The target is the probable GTP-binding protein EngB from Gemmatimonadota.

Target sequence: MKIKSVEFAGAIGQPGQAPPESAIGMPLVAFSGRSNVGKSSLINRLLGRTRTAIARVSQQPGKTQEINFYRVRSDLGDFFLVDLPGYGFAKAPEPARRKWEAVIHAFLSTSKDLRGVVQLVDLRTGPTPDDLRSVDYLGELGLPVLFALTKSDKLTAMKRQAAFAAAVRDLQIEADQAIAFSSLKGDGRDELLDTLAALLFPAAGEGEDGAAPATGSDAHEEPAEASGSRHVED

Starting nanobody, numbered sequentially along its chain: QVQLVESGGGLVQAGGSLRLSCAASGFTVSLSYMAWYRQAPGKEREWVAAINGFSGTTKYADSVKGRFTISRDNAKNTVYLQMNSLKPEDTAVYYCYVFRRGNYWGQGTQVTVSA

Co-folded model of the target and the binder:
Amino acid sequence: MKIKSVEFAGAIGQPGQAPPESAIGMPLVAFSGRSNVGKSSLINRLLGRTRTAIARVSQQPGKTQEINFYRVRSDLGDFFLVDLPGYGFAKAPEPARRKWEAVIHAFLSTSKDLRGVVQLVDLRTGPTPDDLRSVDYLGELGLPVLFALTKSDKLTAMKRQAAFAAAVRDLQIEADQAIAFSSLKGDGRDELLDTLAALLFPAAGEGEDGAAPATGSDAHEEPAEASGSRHVED
Amino acid sequence: QVQLVESGGGLVQAGGSLRLSCAASGFTVSLSYMAWYRQAPGKEREWVAAINGFSGTTKYADSVKGRFTISRDNAKNTVYLQMNSLKPEDTAVYYCYVFRRGNYWGQGTQVTVSA
């Protein structure tokens, strides 16, 4: 998938607030991660915005953050990247954390257009308890989850391979459900874009054999023709 | 390589039941987002039910809630769709689906519900 342009489209800052009008009926993918995991750096690298950053970086743990919406134009179609607030800072006052969780929950539990979530985990440390809680919560939404293992450039090739295997084991996933990512070098960018293309635009390049997956609502793009029937008894 | 083989389709009277099976290979069902889709003649393929690999959480389309149950047998690496109180409107080709960095579909199994 080739990124053509990206623009900030709006934010949600209150529980039950509607998404930006331009995002309604459009395919969405959300990005989740612990504060300081490098989520904004990953988003900027992914979207080709390393010099002219589009995703904002929070420097203030415990500050109320918004759900940010970015309209992305690609060669396969338009989609929305949804940047969720970072979690896991103990310095945040409890009322701010509860509002945060309410804002995120209201969006994620009611979105009809959300195709899946990219969960970021720092490759150097593996999943924290907060990361595992996030994964459990996202699992309860019944959406596809893809793992981006960030900061892979901070490890030698040998240490990276070992850390990747350990993270896959600790997350209780298989290797093809995770992508090692470097915002500095751009490693994993093309893999993540290809995976997002399959999630957001399942009809692209799969015409006759594929149909667009739907997530409990009306289908998005028109699916390809179904293949013939087959029955195999066990 | 990812393979999905559906079985258990057939002809059934309205109010009847069928159990669809999807035997999976090349990946672990209990670690995967898996779903059932269906396509009626002249209609778009629609999502029916899903099971999340991380929690085993299930979700259903409104049209099938309370009648259909998605489940899995991790030892057999198989996903099921139990379809009860079938209606003529449930007539379709039913497809097993998995997302593994790409979209993978079974060949489909025909379900026909006669009045």
């Amino acid at each position: 998938m080739k990124i053509k342009s990206v623009e900030f489209a709006g934010a949600i800052g209150q529980p039950g607030q509607a998404p930006p009008e331009s995002a309604i009926g459009m395919p969405l993918v959300a990005f989740s991660g612990r504060s300081n995991v490098g989520k904004s750096s990953l988003i900027n690298r992914l979207l080709g915005r390393t010099r002219t950053a589009i995703a904002r970086v929070s420097q203030q743990p415990g500050k109320t953050q918004e759900i940010n919406f970015y309209r992305v134009r690609s060669d396969l179609g338009d989609f929305f990247l949804v940047d969720l607030p970072g979690y896991g800072f103990a310095k945040a006052p409890e009322p701010a954390r509860r509002k945060w969780e309410a804002v995120i929950h209201a969006f994620l539990s009611t979105s009809k257009d959300l195709r899946g979530v990219v969960q970021l985990v720092d490759l150097r440390t593996g999943p924290t308890p907060d990361d595992l809680r996030s994964v459990d919560y996202l699992g309860e939404l019944g959406l596809p989850v893809l793992f981006a293992l960030t900061k892979s450039d901070k490890l030698t090739a040998m240490k990276r391979q070992a850390a990747f295997a350990a993270a896959v084991r600790d997350l209780q996933i298989e290797a093809d459900q995770a992508i090692a990512f470097s915002s500095l070098k751009g490693d994993g960018r093309d893999e993540l874009l290809d995976t997002l293309a399959a999630l957001l635009f399942p009809a692209a390049g799969e015409g006759e054999d594929g149909a667009a997956p739907a997530t409990g609502s009306d289908a998005h793009e028109e699916p390809a023709e179904a293949s013939g029937s087959r029955h195999v008894e066990d | 390589q990812v393979q999905l083989v559906e079985s258990g389709g057939g002809l059934v009277q309205a109010g009847g039941s069928l159990r669809l099976s999807c035997a999976a290979s090349g990946f672990t069902v209990s670690l995967s987002y898996m779903a059932w889709y269906r396509q009626a003649p002249g209609k778009e393929r629609e999502w029916v039910a899903a099971i999340n690999g991380f929690s085993g959480t299930t979700k259903y389309a409104d049209s099938v809630k309370g009648r259909f149950t998605i489940s899995r047998d991790n030892a057999k690496n198989t996903v099921y769709l139990q379809m009860n109180s079938l209606k003529p409107e449930d007539t379709a080709v039913y497809y097993c689906y998995v997302f593994r960095r790409g979209n993978y579909w079974g060949q489909g199994t025909q379900v026909t519900v006669s009045a």

None of these binders was made or assayed, so all structures and outcomes are predictions.

## Variant 1: Three neighbors in CDR3

The binder substitutions F99→L, R100→N and R101→T give a much lower predicted affinity than the starting design, which is the first template. F99 rests against target T195, A198 and L199, whereas the smaller leucine meets only P144. The two arginines form salt bridges with target E174, D176 and E191, which their neutral replacements cannot reproduce, although both touch D176. The binder also docks differently. Lost hydrophobic contact and lost charge pairing may both contribute, and the template is retained.

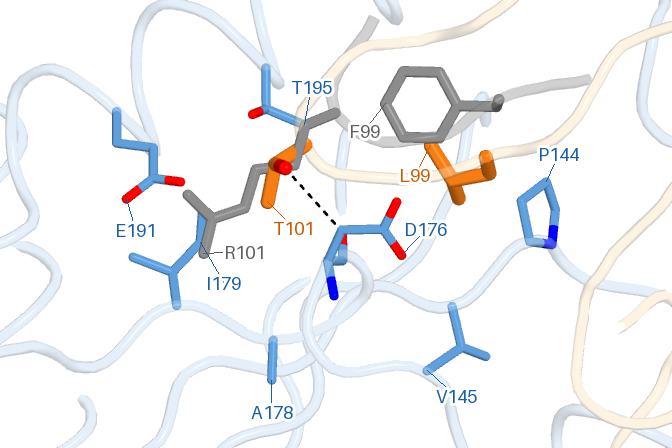
Binder R101→T and F99→L, with old side chains in gray and new ones in orange, appear beside target P144, D176, E191 and T195 in blue. Here and below, any dashes link polar atoms that lie close in one sampled model; only those that persist from model to model count as bonds in the text.

## Variant 2: One substitution in each CDR

Combining F27→Y, F54→M and R100→V yields a variant far inferior by the score. Tyrosine loses a marginal contact with target E174, and methionine keeps target V135, V145 and F147 but gives up I173. Valine lies against target D176 with no charge to offer it. The missing R100 salt bridges are a plausible cause, though the three effects cannot be separated. None is carried forward.

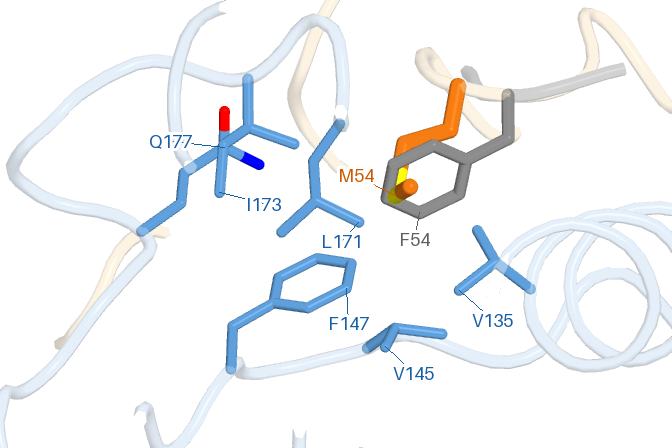
Binder F54→M is shown with target V135, V145, F147 and I173.

## Variant 3: Aromatic residues in CDR1

With F27→I and Y33→F, predicted affinity is essentially unchanged. Binder position 27 only grazes target E174 with either side chain. At position 33, phenylalanine covers target G142, L143 and P144 just as tyrosine does, which suggests that the hydroxyl adds little. The starting design remains the template.

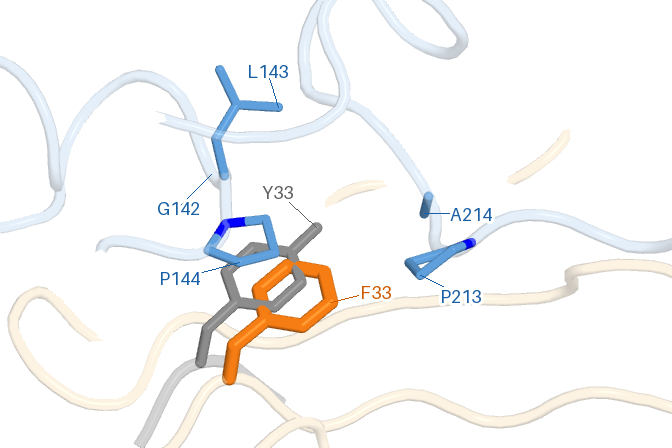
Binder Y33→F is shown beside target G142, L143 and P144.

## Variant 4: Positions 55 and 99

The variant carrying S55→H and F99→W is superior by the score. In CDR2, serine makes a hydrogen bond to the backbone of target G139. Histidine reaches farther, bonding to both the backbone and side chain of target D136 while lying against G139 and E140. In CDR3, tryptophan keeps target T195 and L199, exchanges A198 for P144 and L146, and adds a hydrogen bond to the T195 backbone.

Both new side chains combine a flat packing surface with a hydrogen-bonding nitrogen, which may suit patches where backbone groups lie exposed. Either or both could account for the gain, and the pair enters the template.

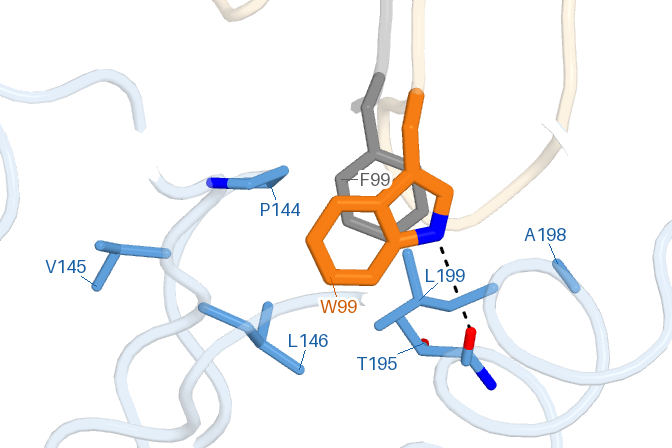
Binder F99→W is shown among target P144, L146, T195 and L199.

## Variant 5: Positions 33, 97 and 100

Introducing Y33→F, Y97→P and R100→T lowers predicted affinity. Phenylalanine adds contact with target G142 and L143, but threonine forfeits the salt bridges to target E174 and D176. Neither residue at binder position 97 engages the target consistently, although proline could distort the base of CDR3. Since Y33→F is tolerated in variant 3, the other two substitutions are the likelier causes. The template stands.

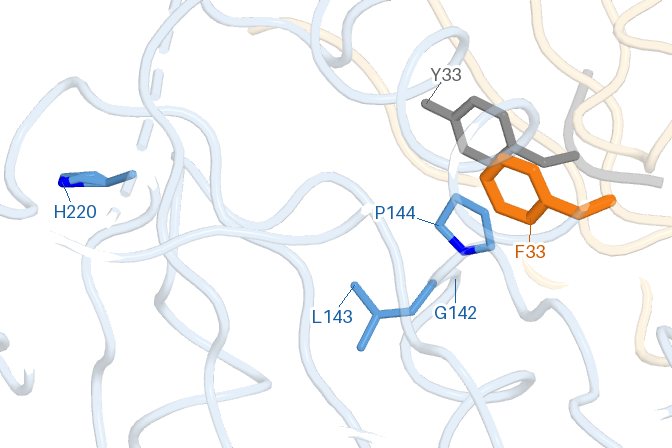
Binder Y33→F is drawn with target G142, L143, P144 and H220.

## Variant 6: Both ends of CDR2

N52→P with K59→Q is far inferior by the score. In the template, N52 and K59 hydrogen-bond to the backbone of target L143 and L141, respectively. Proline retains only contact with target G142, and glutamine has no lasting partner. Binder H55 also loses several contacts, suggesting that the original pair helps hold the whole loop in place. Both substitutions are discarded.

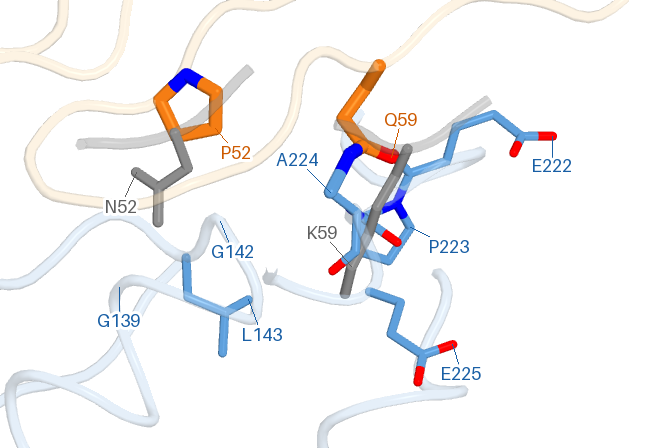
Binder K59→Q and N52→P are shown with target G139, G142 and L143.

## Variant 7: An acid at position 33

Predicted affinity is lower with Y33→E alone. Glutamate still touches target P144 and also reaches R230, while binder T57 loses contact with target E140. A carboxylate is probably a poorer partner than an aromatic ring for the nonpolar face of proline. The template keeps Y33.

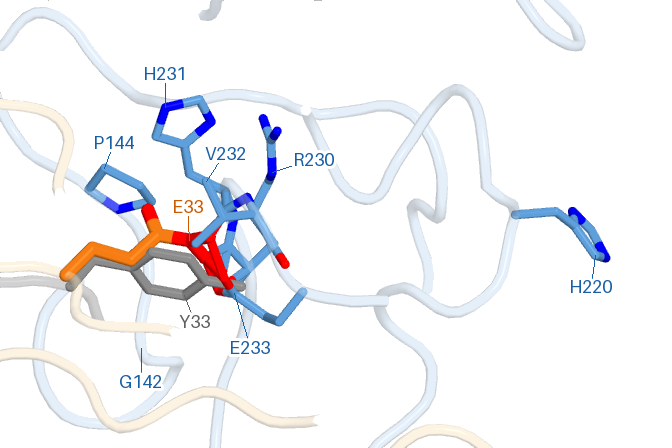
Binder Y33→E appears with target G142, P144 and R230.

## Variant 8: The base of CDR3

The single substitution Y97→K makes predicted affinity much lower. Tyrosine has no persistent target contact in this template, and lysine merely brushes target P202, so direct contacts do not explain the drop. The ring may support the shape of CDR3, an inference also consistent with variant 5. Y97 is retained.

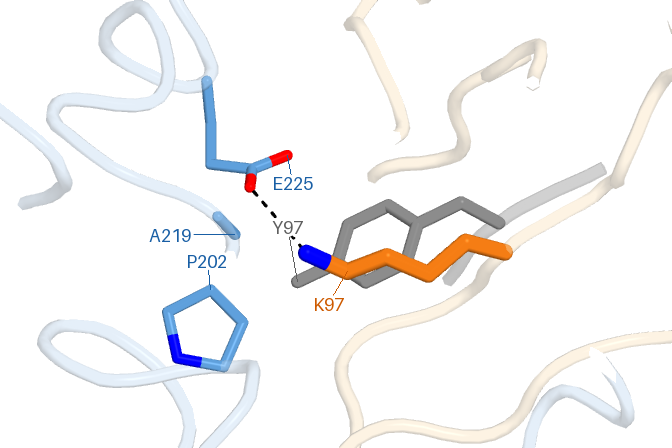
Binder Y97→K is shown with target P202, A219 and E225.

## Variant 9: A side chain at position 102

G102→R is superior by the score. Glycine makes only glancing contact with target A198, and arginine does little more, skimming A198 and E206. These contacts do not account for the gain, although added positive charge may suit the acidic surface around CDR3. R102 joins the template.

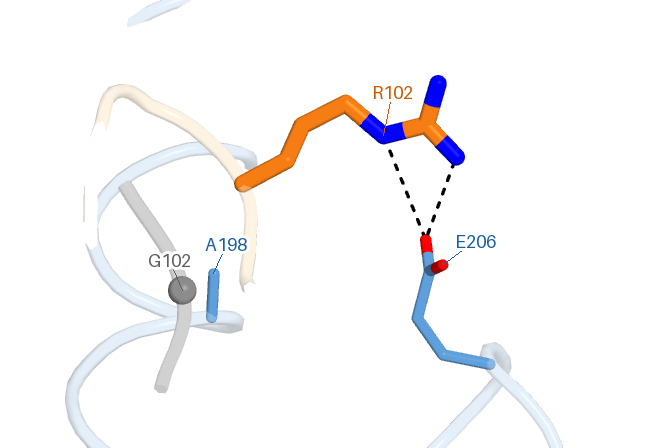
Binder G102→R is shown near target A198 and E206.

## Variant 10: Leucine at position 103

By the score, N103→L is inferior. Both side chains lie against target A198 and P202, but only asparagine hydrogen-bonds to the A198 backbone, and the leucine variant docks differently. The amide may help orient CDR3 in a way that a nonpolar group of similar size cannot. The template is unchanged.

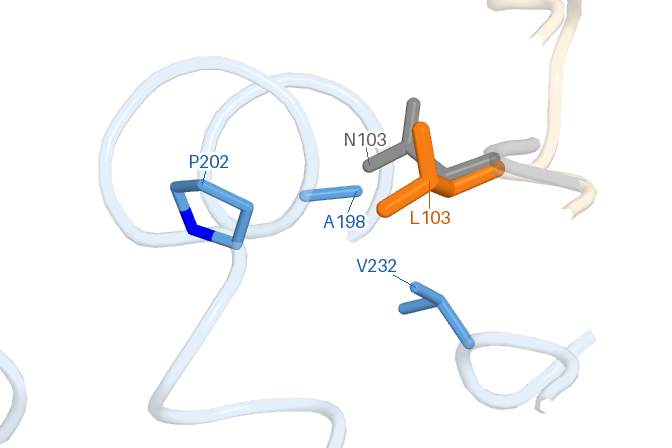
Binder N103→L is shown with target A198 and P202, with the old binder superimposed on the new pose.

## Variant 11: Positions 32, 54 and 104

Together, S32→N, F54→L and Y104→R give a higher predicted affinity. None of the outgoing residues holds a stable target contact in the template, F54 having lost those it makes in the starting design. In the variant, which adopts a different pose, all three positions engage. Asparagine hydrogen-bonds to target E174 and touches Q177, leucine meets target Q172, and arginine forms salt bridges with target D194 and E206 while resting on A198.

Supplying acidic side chains with a donor and a positive charge is a reasonable explanation, but no single substitution can be credited. All three pass into the template.

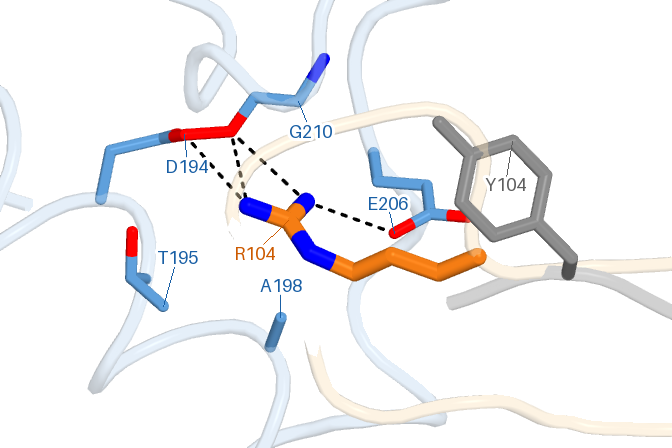
Binder Y104→R is shown with target D194, A198 and E206.

## Variant 12: Two reversions and a lysine

H55→S, W99→F and R100→K produce a variant far inferior by the score. Serine gives up the bonds to target D136 for one to the G139 backbone. Phenylalanine loses target V145 and L146, along with the bond to the T195 backbone. Lysine preserves the salt bridge to target D176 and adds one to E174, so the reversions seem the likelier cause, in agreement with variant 4. The variant is set aside.

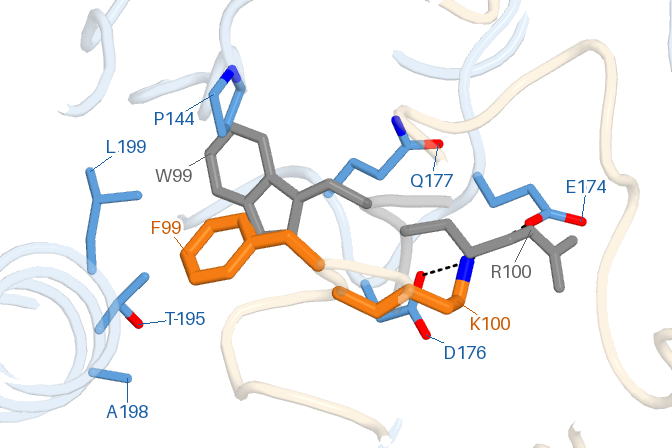
Binder W99→F and R100→K appear with target P144, E174, D176, T195 and L199.

## Variant 13: Glutamine at position 55

On its own, H55→Q lowers predicted affinity. Glutamine preserves the contacts with target G139 and E140 and the bond to the D136 backbone, but not the bond to the D136 side chain. That interaction, perhaps aided by the rigidity of the ring, appears to be part of histidine's advantage. H55 stays.

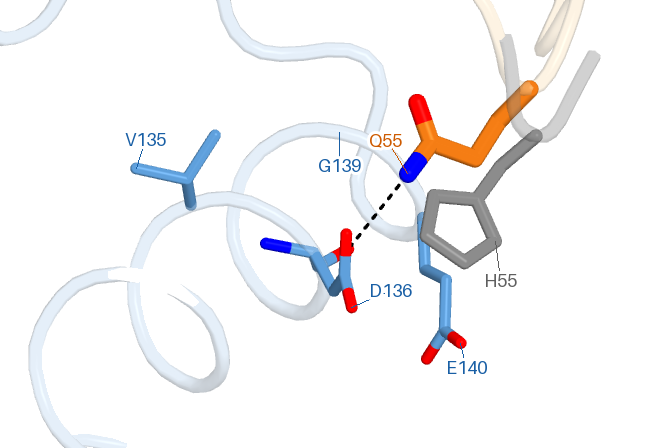
Binder H55→Q is shown beside target D136, G139 and E140.

## Variant 14: Glycine at position 55

Predicted affinity is much lower with H55→G. Without a side chain, the position no longer engages target D136, G139 or E140, and new hydrogen bonds from binder N52 and R101 evidently do not compensate. The order of histidine, glutamine and glycine suggests that packing and hydrogen bonding both contribute here. The template again keeps H55.

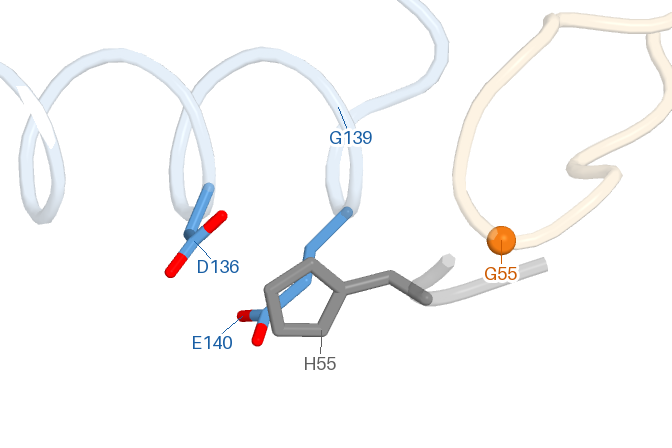
Binder H55→G is drawn with target D136, G139 and E140.

## Variant 15: Positions 31, 32 and 52

The combination L31→F, N32→D and N52→R is far inferior by the score. Position 31 loses its contact with target E174 and its backbone hydrogen bond to Q177. Aspartate bonds to target Q177 instead of E174, whose like charge may repel it, and binder T28 also loses its bonds to E174. Arginine, like proline in variant 6, lacks the bond to the target L143 backbone. Any of these losses could contribute, and none of the substitutions is kept.

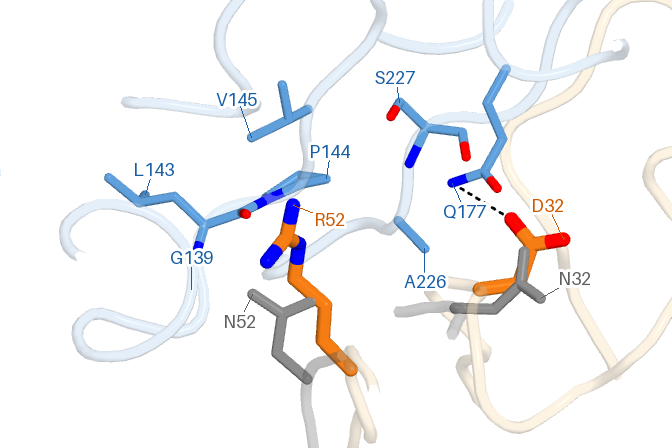
Binder N52→R and N32→D are shown with target G139, L143 and Q177.

## Variant 16: Histidine at position 27

F27→H is inferior to the template by the score. Histidine turns a marginal contact with target E174 into close packing and a hydrogen bond. However, binder L31 loses its interactions with target E174 and Q177, and binder N32 slips from Q177. The new bond seems to come at the expense of the rest of CDR1, and F27 is retained.

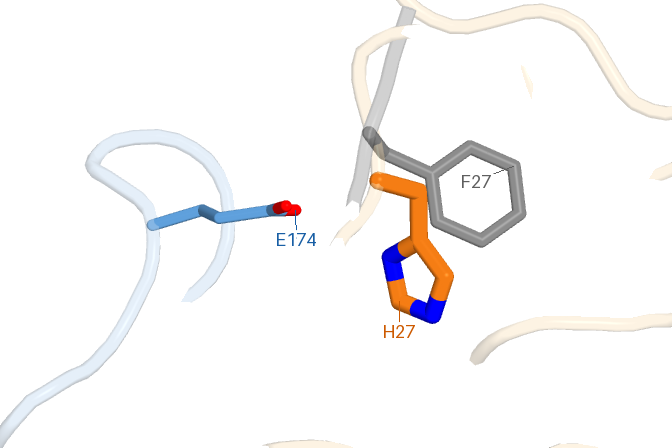
Binder F27→H is shown beside target E174.

## The resulting design

Variant 11 is the best overall, with a predicted affinity much higher than that of the starting design. It carries S32→N, F54→L, S55→H, F99→W, G102→R and Y104→R.

Final sequence: QVQLVESGGGLVQAGGSLRLSCAASGFTVSLNYMAWYRQAPGKEREWVAAINGLHGTTKYADSVKGRFTISRDNAKNTVYLQMNSLKPEDTAVYYCYVWRRRNRWGQGTQVTVSA

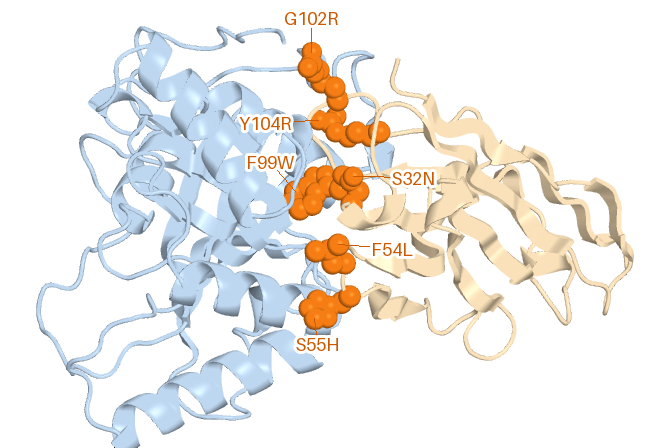
The final complex shows the target in pale blue and the binder in pale orange, with side chains that differ from the start as orange spheres.

The predictions favor a binder that joins a hydrophobic anchor to surrounding positive charge. At binder position 99, a large aromatic side chain with a hydrogen-bond donor suits the patch formed by target P144, V145, L146, T195 and L199. Arginines at binder positions 100, 101, 102 and 104 complement target D176, E191, D194 and E206, although among these CDR3 choices only R102 is tested alone.

In CDR2, the clearest preference is for histidine at position 55, facing target D136. Binder N52, T57 and K59 supply hydrogen bonds to the target backbone between G139 and L143. In CDR1, the favored arrangement places T28, L31 and a neutral amide at position 32 around target E174 and Q177, with an aromatic ring at binder position 33 against target P144.

The predictions disfavor glutamate at binder position 33, lysine at 97, leucine at 103, and glutamine or glycine at 55. They also disfavor combinations that shrink residue 99, neutralize R100 or replace N52. Even an added hydrogen bond, as at position 27, can lower predicted affinity when neighboring contacts are lost with it.